The target was the C-terminal domain-containing protein of the large ribosomal subunit protein bL12 family, from a vertebrate: MLNIPDMGMLQMAGASTRPAEGAAEADDEDVPLKLEKTHFTVRLTEIKGSDKVKLIKEVKACIPGINLVQAKKLVESLPQEIKANVVKEEAETLKASLEAAGGGVVVD

The starting binder was a nanobody (VHH), numbered here sequentially rather than by an antibody scheme: QVQLVESGGGLVQPRGSLRLSCAASGFTVSKALMSWYRQAPGKEREMVSTISPDGDEINYSDSVKGRFTISRDNAKNTVYLHMNSLKPEDTAVYYCNALKGNRDPWGQGTQVTVSS

Predicted structure:
């Protein structure tokens, strides 16, 4: 009987609490270099492609409220932060779109 | 050969108007990001206005917004900068720039002088 179906919790009883399903994915790295970040910063670091206009338009699409003049200036003065404090899925989406447009991207 | 030739600069009185032209050869202006820049003596070159390749987006620097208008004539393969309400601080050499692919040619510039 497995029992404590909802209570397998609980060696961690006093300490920090992990998700109730037993935290399997964090079992070997209490606080290792593999600590899971929840929010990331996406930076454009270089121009890798042959079409700067494509990259400029993608940067404009990625940053709310900037115009084409600002996006061109940004691409011409790399490295630059594109977006900060975004969740992993959004960071990877931004990275993929900027890389498809010919940018070199770092997520940290 | 890709080339940009600016014209229409000159001496003008304050509050006057001028229209600059940028004639392109060797590429189609509607396929490039076209920009006007200017450089006053002793200052860094600054972007004045930009028009996107498809014409969907036109932007101006804050210093010229409301006074300058960029436009494009695809039949003549030419980009214009219509400058109104000119001020002495608009005095500069005005440059046309195109960005297509990774090529970004510049014109030789045209002098605009607004007398005081």
């Amino acid at each position: 009987m497995l029992n404590i179906p909802d209570m397998g919790m609980l060696q961690m009883a006093g300490a920090s609490t992990r998700p109730a399903e037993g935290a399997a994915e964090a079992d070997d790295e209490d606080v290792p270099l593999k600590l899971e970040k929840t929010h990331f910063t996406v930076r454009l670091t270089e121009i890798k492609g042959s079409d700067k206009v494509k990259l400029i338009k993608e940067v404009k699409a990625c940053i709310p409220g900037i115009n084409l003049v600002q996006a061109k200036k940004l691409v011409e003065s790399l490295p630059q932060e594109i977006k900060a404090n975004v969740v992993k899925e959004e960071a990877e989406t931004l990275k993929a779109s900027l890389e498809a447009a010919g940018g070199g991207v770092v997520v940290d | 050969q890709v080339q940009l030739v600016e014209s229409g600069g000159g001496l003008v009185q304050p509050r006057g108007s001028l229209r600059l032209s940028c004639a392109a050869s060797g590429f189609t202006v509607s396929k490039a990001l076209m920009s006007w820049y200017r450089q006053a003596p002793g200052k860094e070159r600054e972007m004045v206005s930009t028009i996107s390749p498809d014409g969907d987006e036109i932007n101006y620097s804050d210093s010229v917004k409301g006074r300058f208008t960029i436009s494009r004539d695809n039949a003549k393969n030419t980009v214009y900068l219509h400058m109104n309400s000119l001020k002495p601080e608009d005095t500069a050499v005005y440059y046309c720039n195109a960005l297509k692919g990774n090529r970004d040619p510049w014109g030789q510039g045209t002098q605009v002088t607004v007398s005081s």

The site on the target was mostly helical, with Lys52, Lys57, Lys60, Lys72 and Glu76 set around the hydrophobic Val53, Ile56, Leu68 and Val69. Ile47 lay in a strand, and Gly49, Ser50, Asp51 and Asn67 lay in loops. Every structure and binding effect described here was predicted by computation, not measured.

In the starting model, the binder's CDR1 touched target Val53 and Leu68, CDR2 reached target Lys57, Lys60 and residues 67 to 69, and CDR3 ran along target residues 49 to 53. All substitutions were in the binder. Each mutant was made from, and compared with, the parent sequence, meaning the best design up to that point.

The first mutant modeled was D104E, in CDR3, and it appeared to enhance binding to the target. Binder Asp104 had only grazed target Lys52. Glutamate, longer by one methylene, formed a salt bridge with target Lys72, although it also came near the like charge of target Glu76. The new ion pair presumably outweighed that repulsion, and D104E entered the parent sequence.

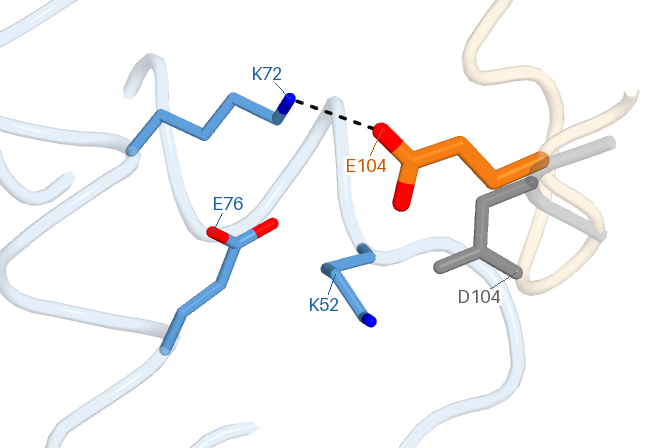
D104E beside target Lys52, Lys72 and Glu76, with the old side chain in gray, the new one in orange and the target's residues in blue. Dashes in these pictures mark polar contacts in a single prediction; only those that persist from model to model count as bonds in the text.

L99F/N102G, both in CDR3, was evaluated for its effect on binding, and the prediction was strongly unfavorable. Binder Leu99 had rested on target Lys52 and Val53, while binder Asn102 had hydrogen-bonded to the target backbone at Gly49, Ser50 and Lys52. The mutant could not be placed reliably on the target, so its contacts were unknown. A bulkier ring at 99 or the missing amide at 102 could have been responsible, and neither was kept.

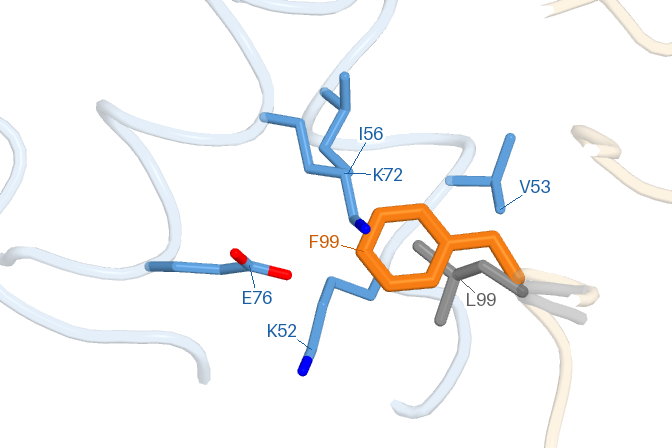
L99F, superimposed on the parent's pose, with target Lys52, Val53, Ile56, Lys72 and Glu76.

Following G101D/N102G, the binder was expected to bind the target far less tightly. In the parent's CDR3, Gly101 had made a main-chain hydrogen bond with target Lys52, next to the bonds from binder Asn102. Again no dependable complex emerged. Glycine allows backbone angles that other residues resist, so moving it along the loop may have changed the loop's shape, but this mutant also shared the loss of Asn102 with the previous one. It was discarded.

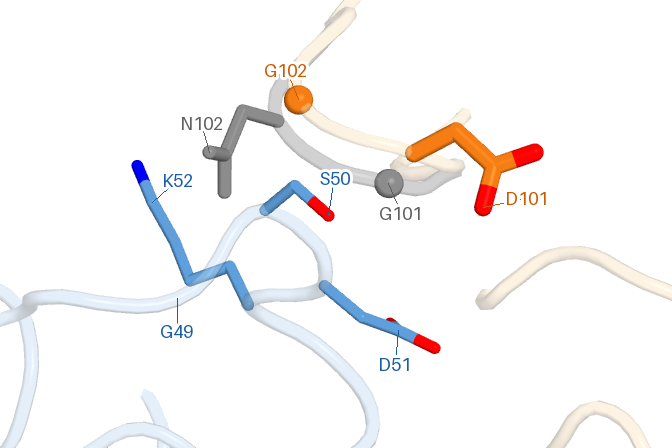
G101D/N102G, superimposed on the parent's pose, with target Gly49, Ser50, Asp51 and Lys52.

For L99Q, the computed result was essentially no change from the parent sequence. Binder Leu99 had lain against target Lys52 and Val53, whereas glutamine lay against Val53 and Lys72. The binder's framework Tyr37 also lost its hydrogen bond to target Lys72. The position seemed to accept a neutral polar side chain about as well as leucine, and the parent stayed as it was.

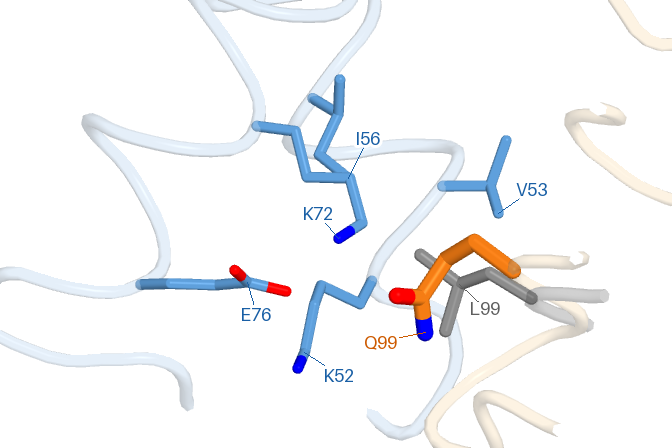
L99Q among target Lys52, Val53, Ile56, Lys72 and Glu76.

With P53D/N59L, both in CDR2, the modeled association with the target seemed to improve. Binder Pro53 had touched target Val53, and the aspartate instead formed a salt bridge with target Lys57. Binder Asn59 had contacted target Asn67 and Val69, and leucine kept these while adding Leu68. An acid beside a lysine and a nonpolar side chain on a hydrophobic patch both made chemical sense, though their contributions could not be separated. Both were carried forward.

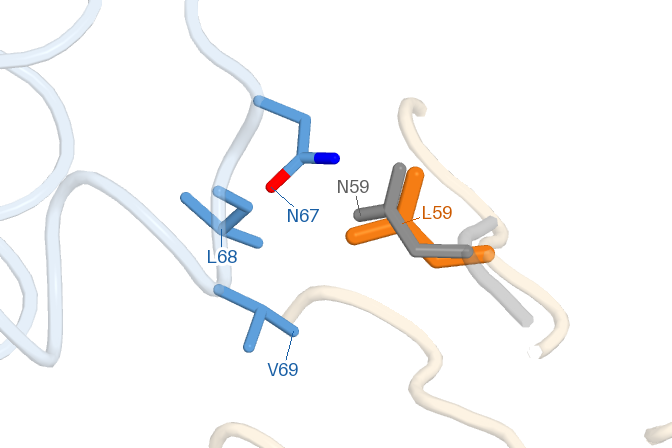
N59L against target Asn67, Leu68 and Val69.

The next mutant modeled was E57I/L59N, and it appeared to impair binding severely. Binder Glu57, in CDR2, had formed a salt bridge with target Lys60 and a hydrogen bond to the backbone of target Leu68. Isoleucine still touched both residues but could make neither polar interaction. The restored binder Asn59 did bond to the Leu68 backbone, while in CDR3 Asn102 lost its bonds to target Gly49 and Lys52. Losing the acid was a plausible cause, but the reversion at 59 may have contributed. The parent was retained.

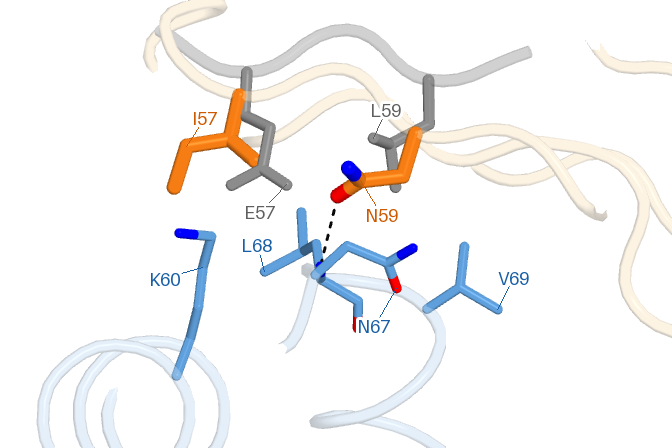
E57I/L59N with target Lys60, Asn67, Leu68 and Val69.

L33V/N102Y was assessed next, and the predicted effect on binding was unfavorable. In the binder's CDR1, Leu33 had touched target Leu68, and valine touched both Val53 and Leu68. Binder Tyr102 stayed against target Ser50 and made a main-chain hydrogen bond with it, but lacked the asparagine's bonds to the backbone of Gly49 and Lys52. Binder Leu59 and Leu99 also lost some packing. The ring may have been a poor replacement for a small amide, although L33V was not tested alone. Neither substitution was adopted.

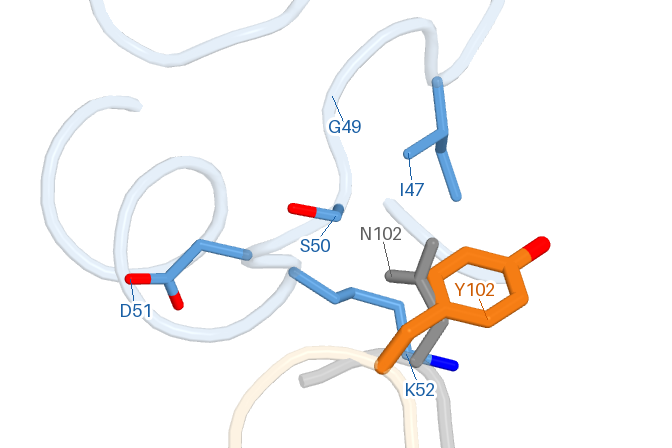
N102Y beside target Ile47, Gly49, Ser50, Asp51 and Lys52.

Following E57R, the binder was predicted to bind much less tightly, and the mutant was dropped. Binder Glu57 had paired with target Lys60 and bonded to the backbone of target Leu68, but with arginine no trustworthy binding pose was found. The likely reason was that a long, positive side chain now faced a lysine, turning attraction into repulsion.

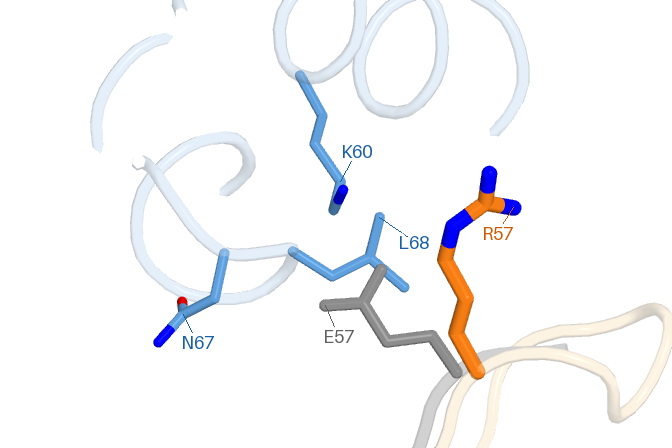
E57R near target Lys60, Asn67 and Leu68.

For E57D/L99Q, the computed result was an improvement on the parent sequence. Binder Asp57 kept the salt bridge with target Lys60 and the contact with Leu68, though not the backbone hydrogen bond. Binder Gln99 lay on target Val53 and Lys72, without leucine's contact with Lys52. Binder Leu33 gained packing on target Val53 and Ile56, while binder Thr50 and Leu59 lost contact with target Val69 and Leu68, respectively. L99Q alone had been neutral in an earlier parent, which hinted that the shorter acid helped, either by itself or in combination. Both entered the parent sequence.

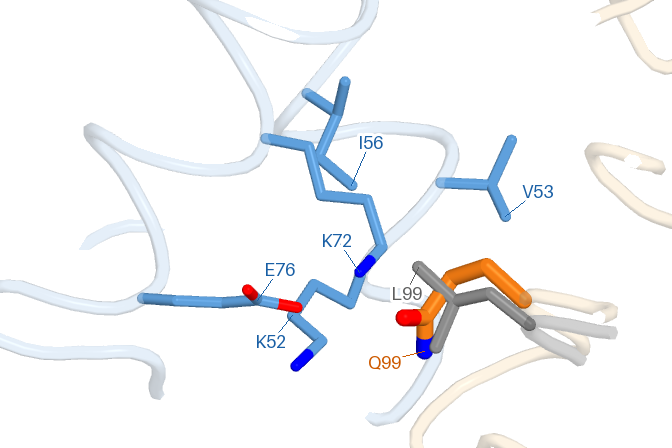
L99Q with target Lys52, Val53, Ile56, Lys72 and Glu76.

With N102G alone, the predicted association seemed to deteriorate sharply. Binder Asn102 had sat against target Ser50 and bonded to the backbone of Gly49 and Lys52, and without its side chain the complex could not be modeled with confidence. The amide probably anchored CDR3 to this stretch of the target, and glycine may also have loosened the loop. This loss could have been enough to explain both earlier double mutants containing N102G, leaving L99F and G101D unjudged. Asn102 stayed.

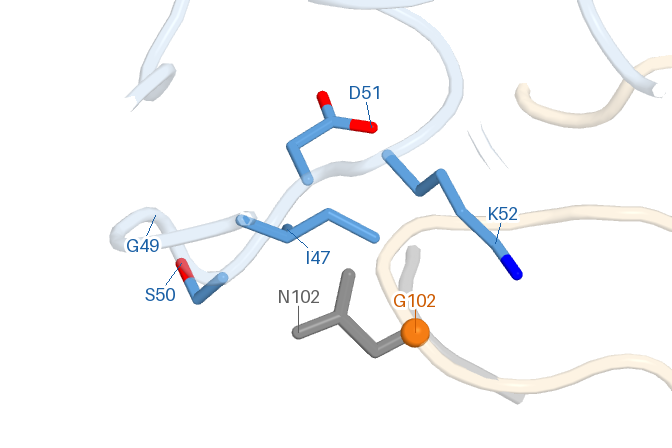
N102G, superimposed on the parent's pose, with target Ile47, Gly49, Ser50, Asp51 and Lys52.

When D53Q was modeled, it appeared to weaken binding greatly. Binder Asp53 had lain against target Lys57 and formed a salt bridge with it, whereas glutamine merely brushed target Val53. A polar but uncharged side chain apparently could not stand in for the acid, and the parent was unchanged.

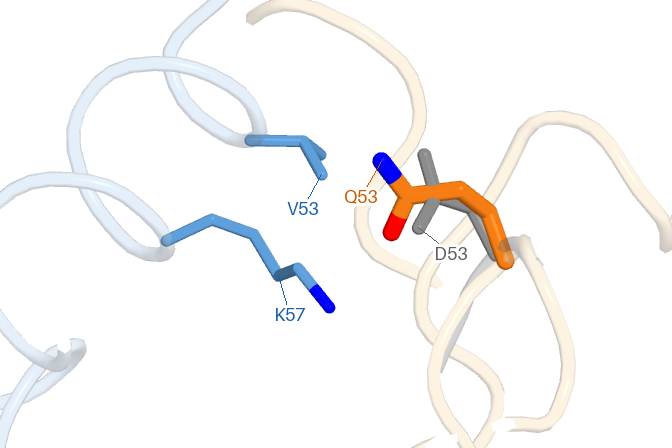
D53Q near target Val53 and Lys57.

K100Y, in CDR3, was evaluated for its effect on binding, and the prediction was favorable. Neither the lysine nor the tyrosine made persistent contact with the target, so the contacts did not explain the gain. Removing a positive charge near a lysine-rich surface, or steadying the loop, might have helped. K100Y was carried forward.

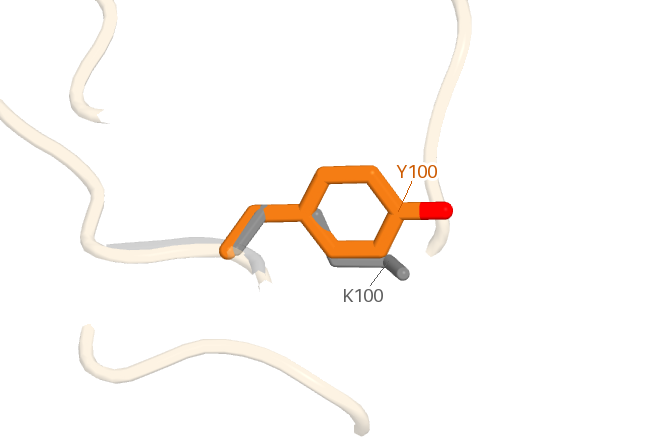
K100Y, with no target residue close enough to be drawn.

Following L33F, the binder was expected to bind about as tightly as the parent sequence. Binder Leu33 had contacted target Val53 and Ile56, and the larger ring extended this to Lys57 and Leu68. Meanwhile, binder Asp53 lost contact with target Val53, and binder Asp57 with target Leu68. The ring seemed to take over packing from its neighbors with little net benefit, and leucine was kept.

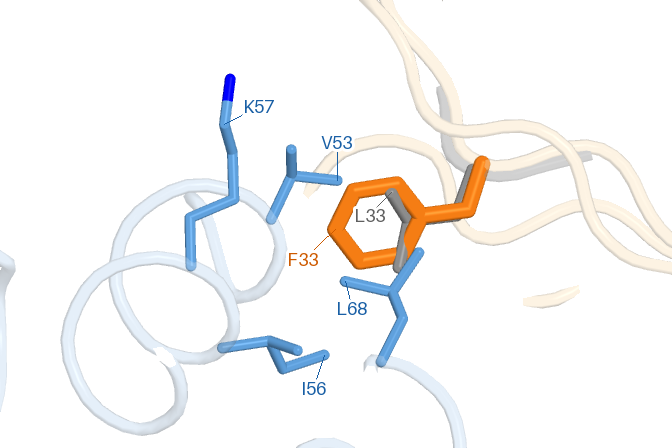
L33F against target Val53, Ile56, Lys57 and Leu68.

For D53E/Q99L, the computed result was a regression from the parent sequence. Binder Glu53 kept the aspartate's contacts, including the salt bridge with target Lys57. Binder Leu99 touched target Lys52 and Val53 but lacked glutamine's contact with Lys72. Binder Asn102 gained a main-chain bond with target Ser50, while binder Leu33 came away from target Val53 and Ile56. The lost packing may have mattered, but it could not be assigned to either substitution, and both were rejected.

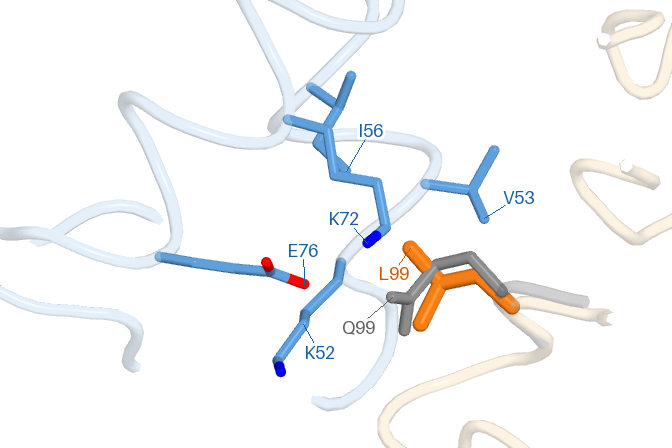
Q99L among target Lys52, Val53, Ile56, Lys72 and Glu76.

With D53W, the modeled association seemed to deteriorate markedly. Tryptophan covered target Val53 and Lys57, as binder Asp53 had, and also reached Leu68, but the salt bridge was gone. Binder Leu33 again lost its hold on target Val53 and Ile56. Together with D53Q, this suggested that charge mattered more here than contact area. The aspartate remained.

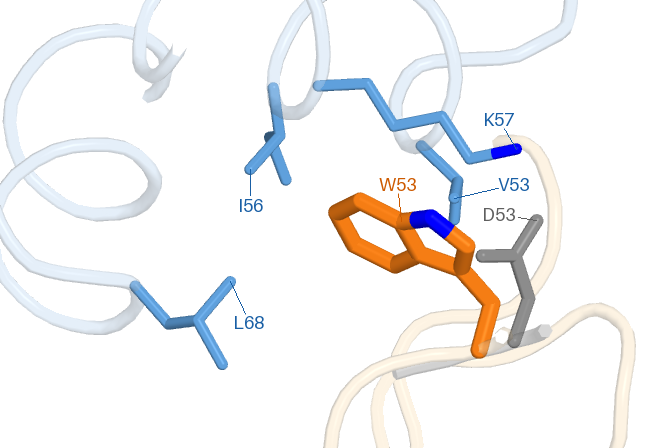
D53W with target Val53, Ile56, Lys57 and Leu68.

When Q99D was modeled, it appeared to impair binding heavily. Binder Gln99 had rested on target Lys52, Val53 and Lys72. Aspartate formed salt bridges with both lysines, and binder Asn97 and Glu104 gained polar contacts with target Lys72 and Lys52, respectively. However, the aspartate left target Val53 and sat close to target Glu76. Lost packing, repulsion and the cost of stripping water from a carboxylate may together have outweighed the new ion pairs. The substitution was not kept.

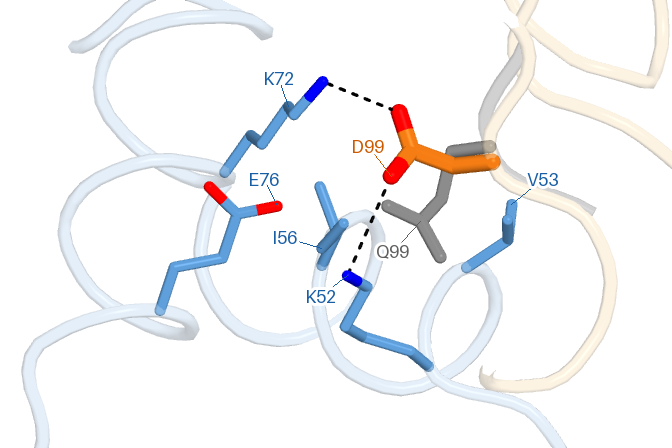
Q99D among target Lys52, Val53, Ile56, Lys72 and Glu76.

E104Q was evaluated, and the predicted effect on binding was unfavorable. Binder Glu104 had formed a salt bridge with target Lys72 despite the nearby target Glu76. Glutamine removed the like-charge pairing and hydrogen-bonded to both residues, but binder Asp53 lost contact with target Val53, and binder Gln99 with target Lys72. The ion pair seemed worth more than the neutral bonds, so Glu104 stayed.

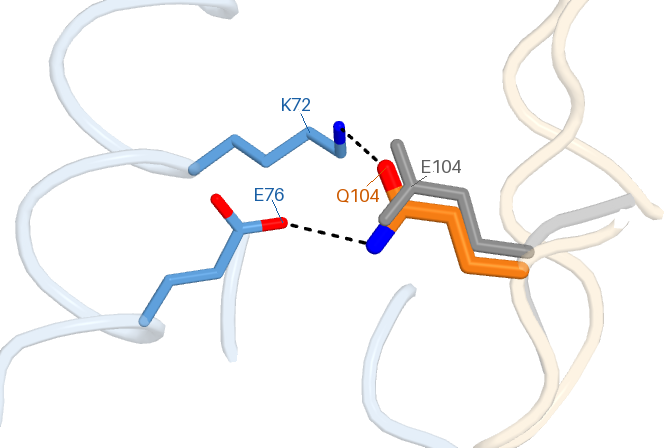
E104Q beside target Lys72 and Glu76.

The best design overall carried P53D/E57D/N59L/L99Q/K100Y/D104E. It was predicted to bind far better than the starting nanobody, with a confidently modeled interface. Its sequence was: QVQLVESGGGLVQPRGSLRLSCAASGFTVSKALMSWYRQAPGKEREMVSTISDDGDDILYSDSVKGRFTISRDNAKNTVYLHMNSLKPEDTAVYYCNAQYGNREPWGQGTQVTVSS

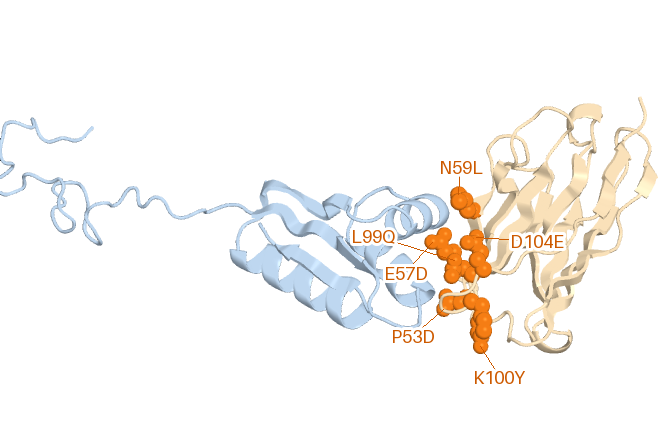
The whole final complex, with the target in pale blue, the binder in pale orange and the side chains that differ from the start as orange spheres.

The predictions favored a binder that met the target's lysines with well-placed acids: Asp53 for target Lys57, Asp57 for target Lys60 and Glu104 for target Lys72. Binder Asp54 also paired with target Lys57 but was never varied. In CDR3, they favored keeping Asn102 for its hydrogen bonds to the target backbone, beside the main-chain bond from Gly101, and preferred tyrosine to lysine at 100 for reasons that remained unclear.

The nonpolar part of the site was covered by binder Leu33 on target Val53 and Ile56, and by binder Met47 and Leu59 on target Val69. Extra bulk at 33 brought no clear gain. Binder position 99 was best served by an uncharged side chain that reached target Val53, glutamine in the final design. The changes to avoid, by these predictions, were removing the charge at binder positions 53 or 104, reversing it at 57, stripping the side chain from 102, and placing aspartate at 99, where even new salt bridges came with a large computed loss.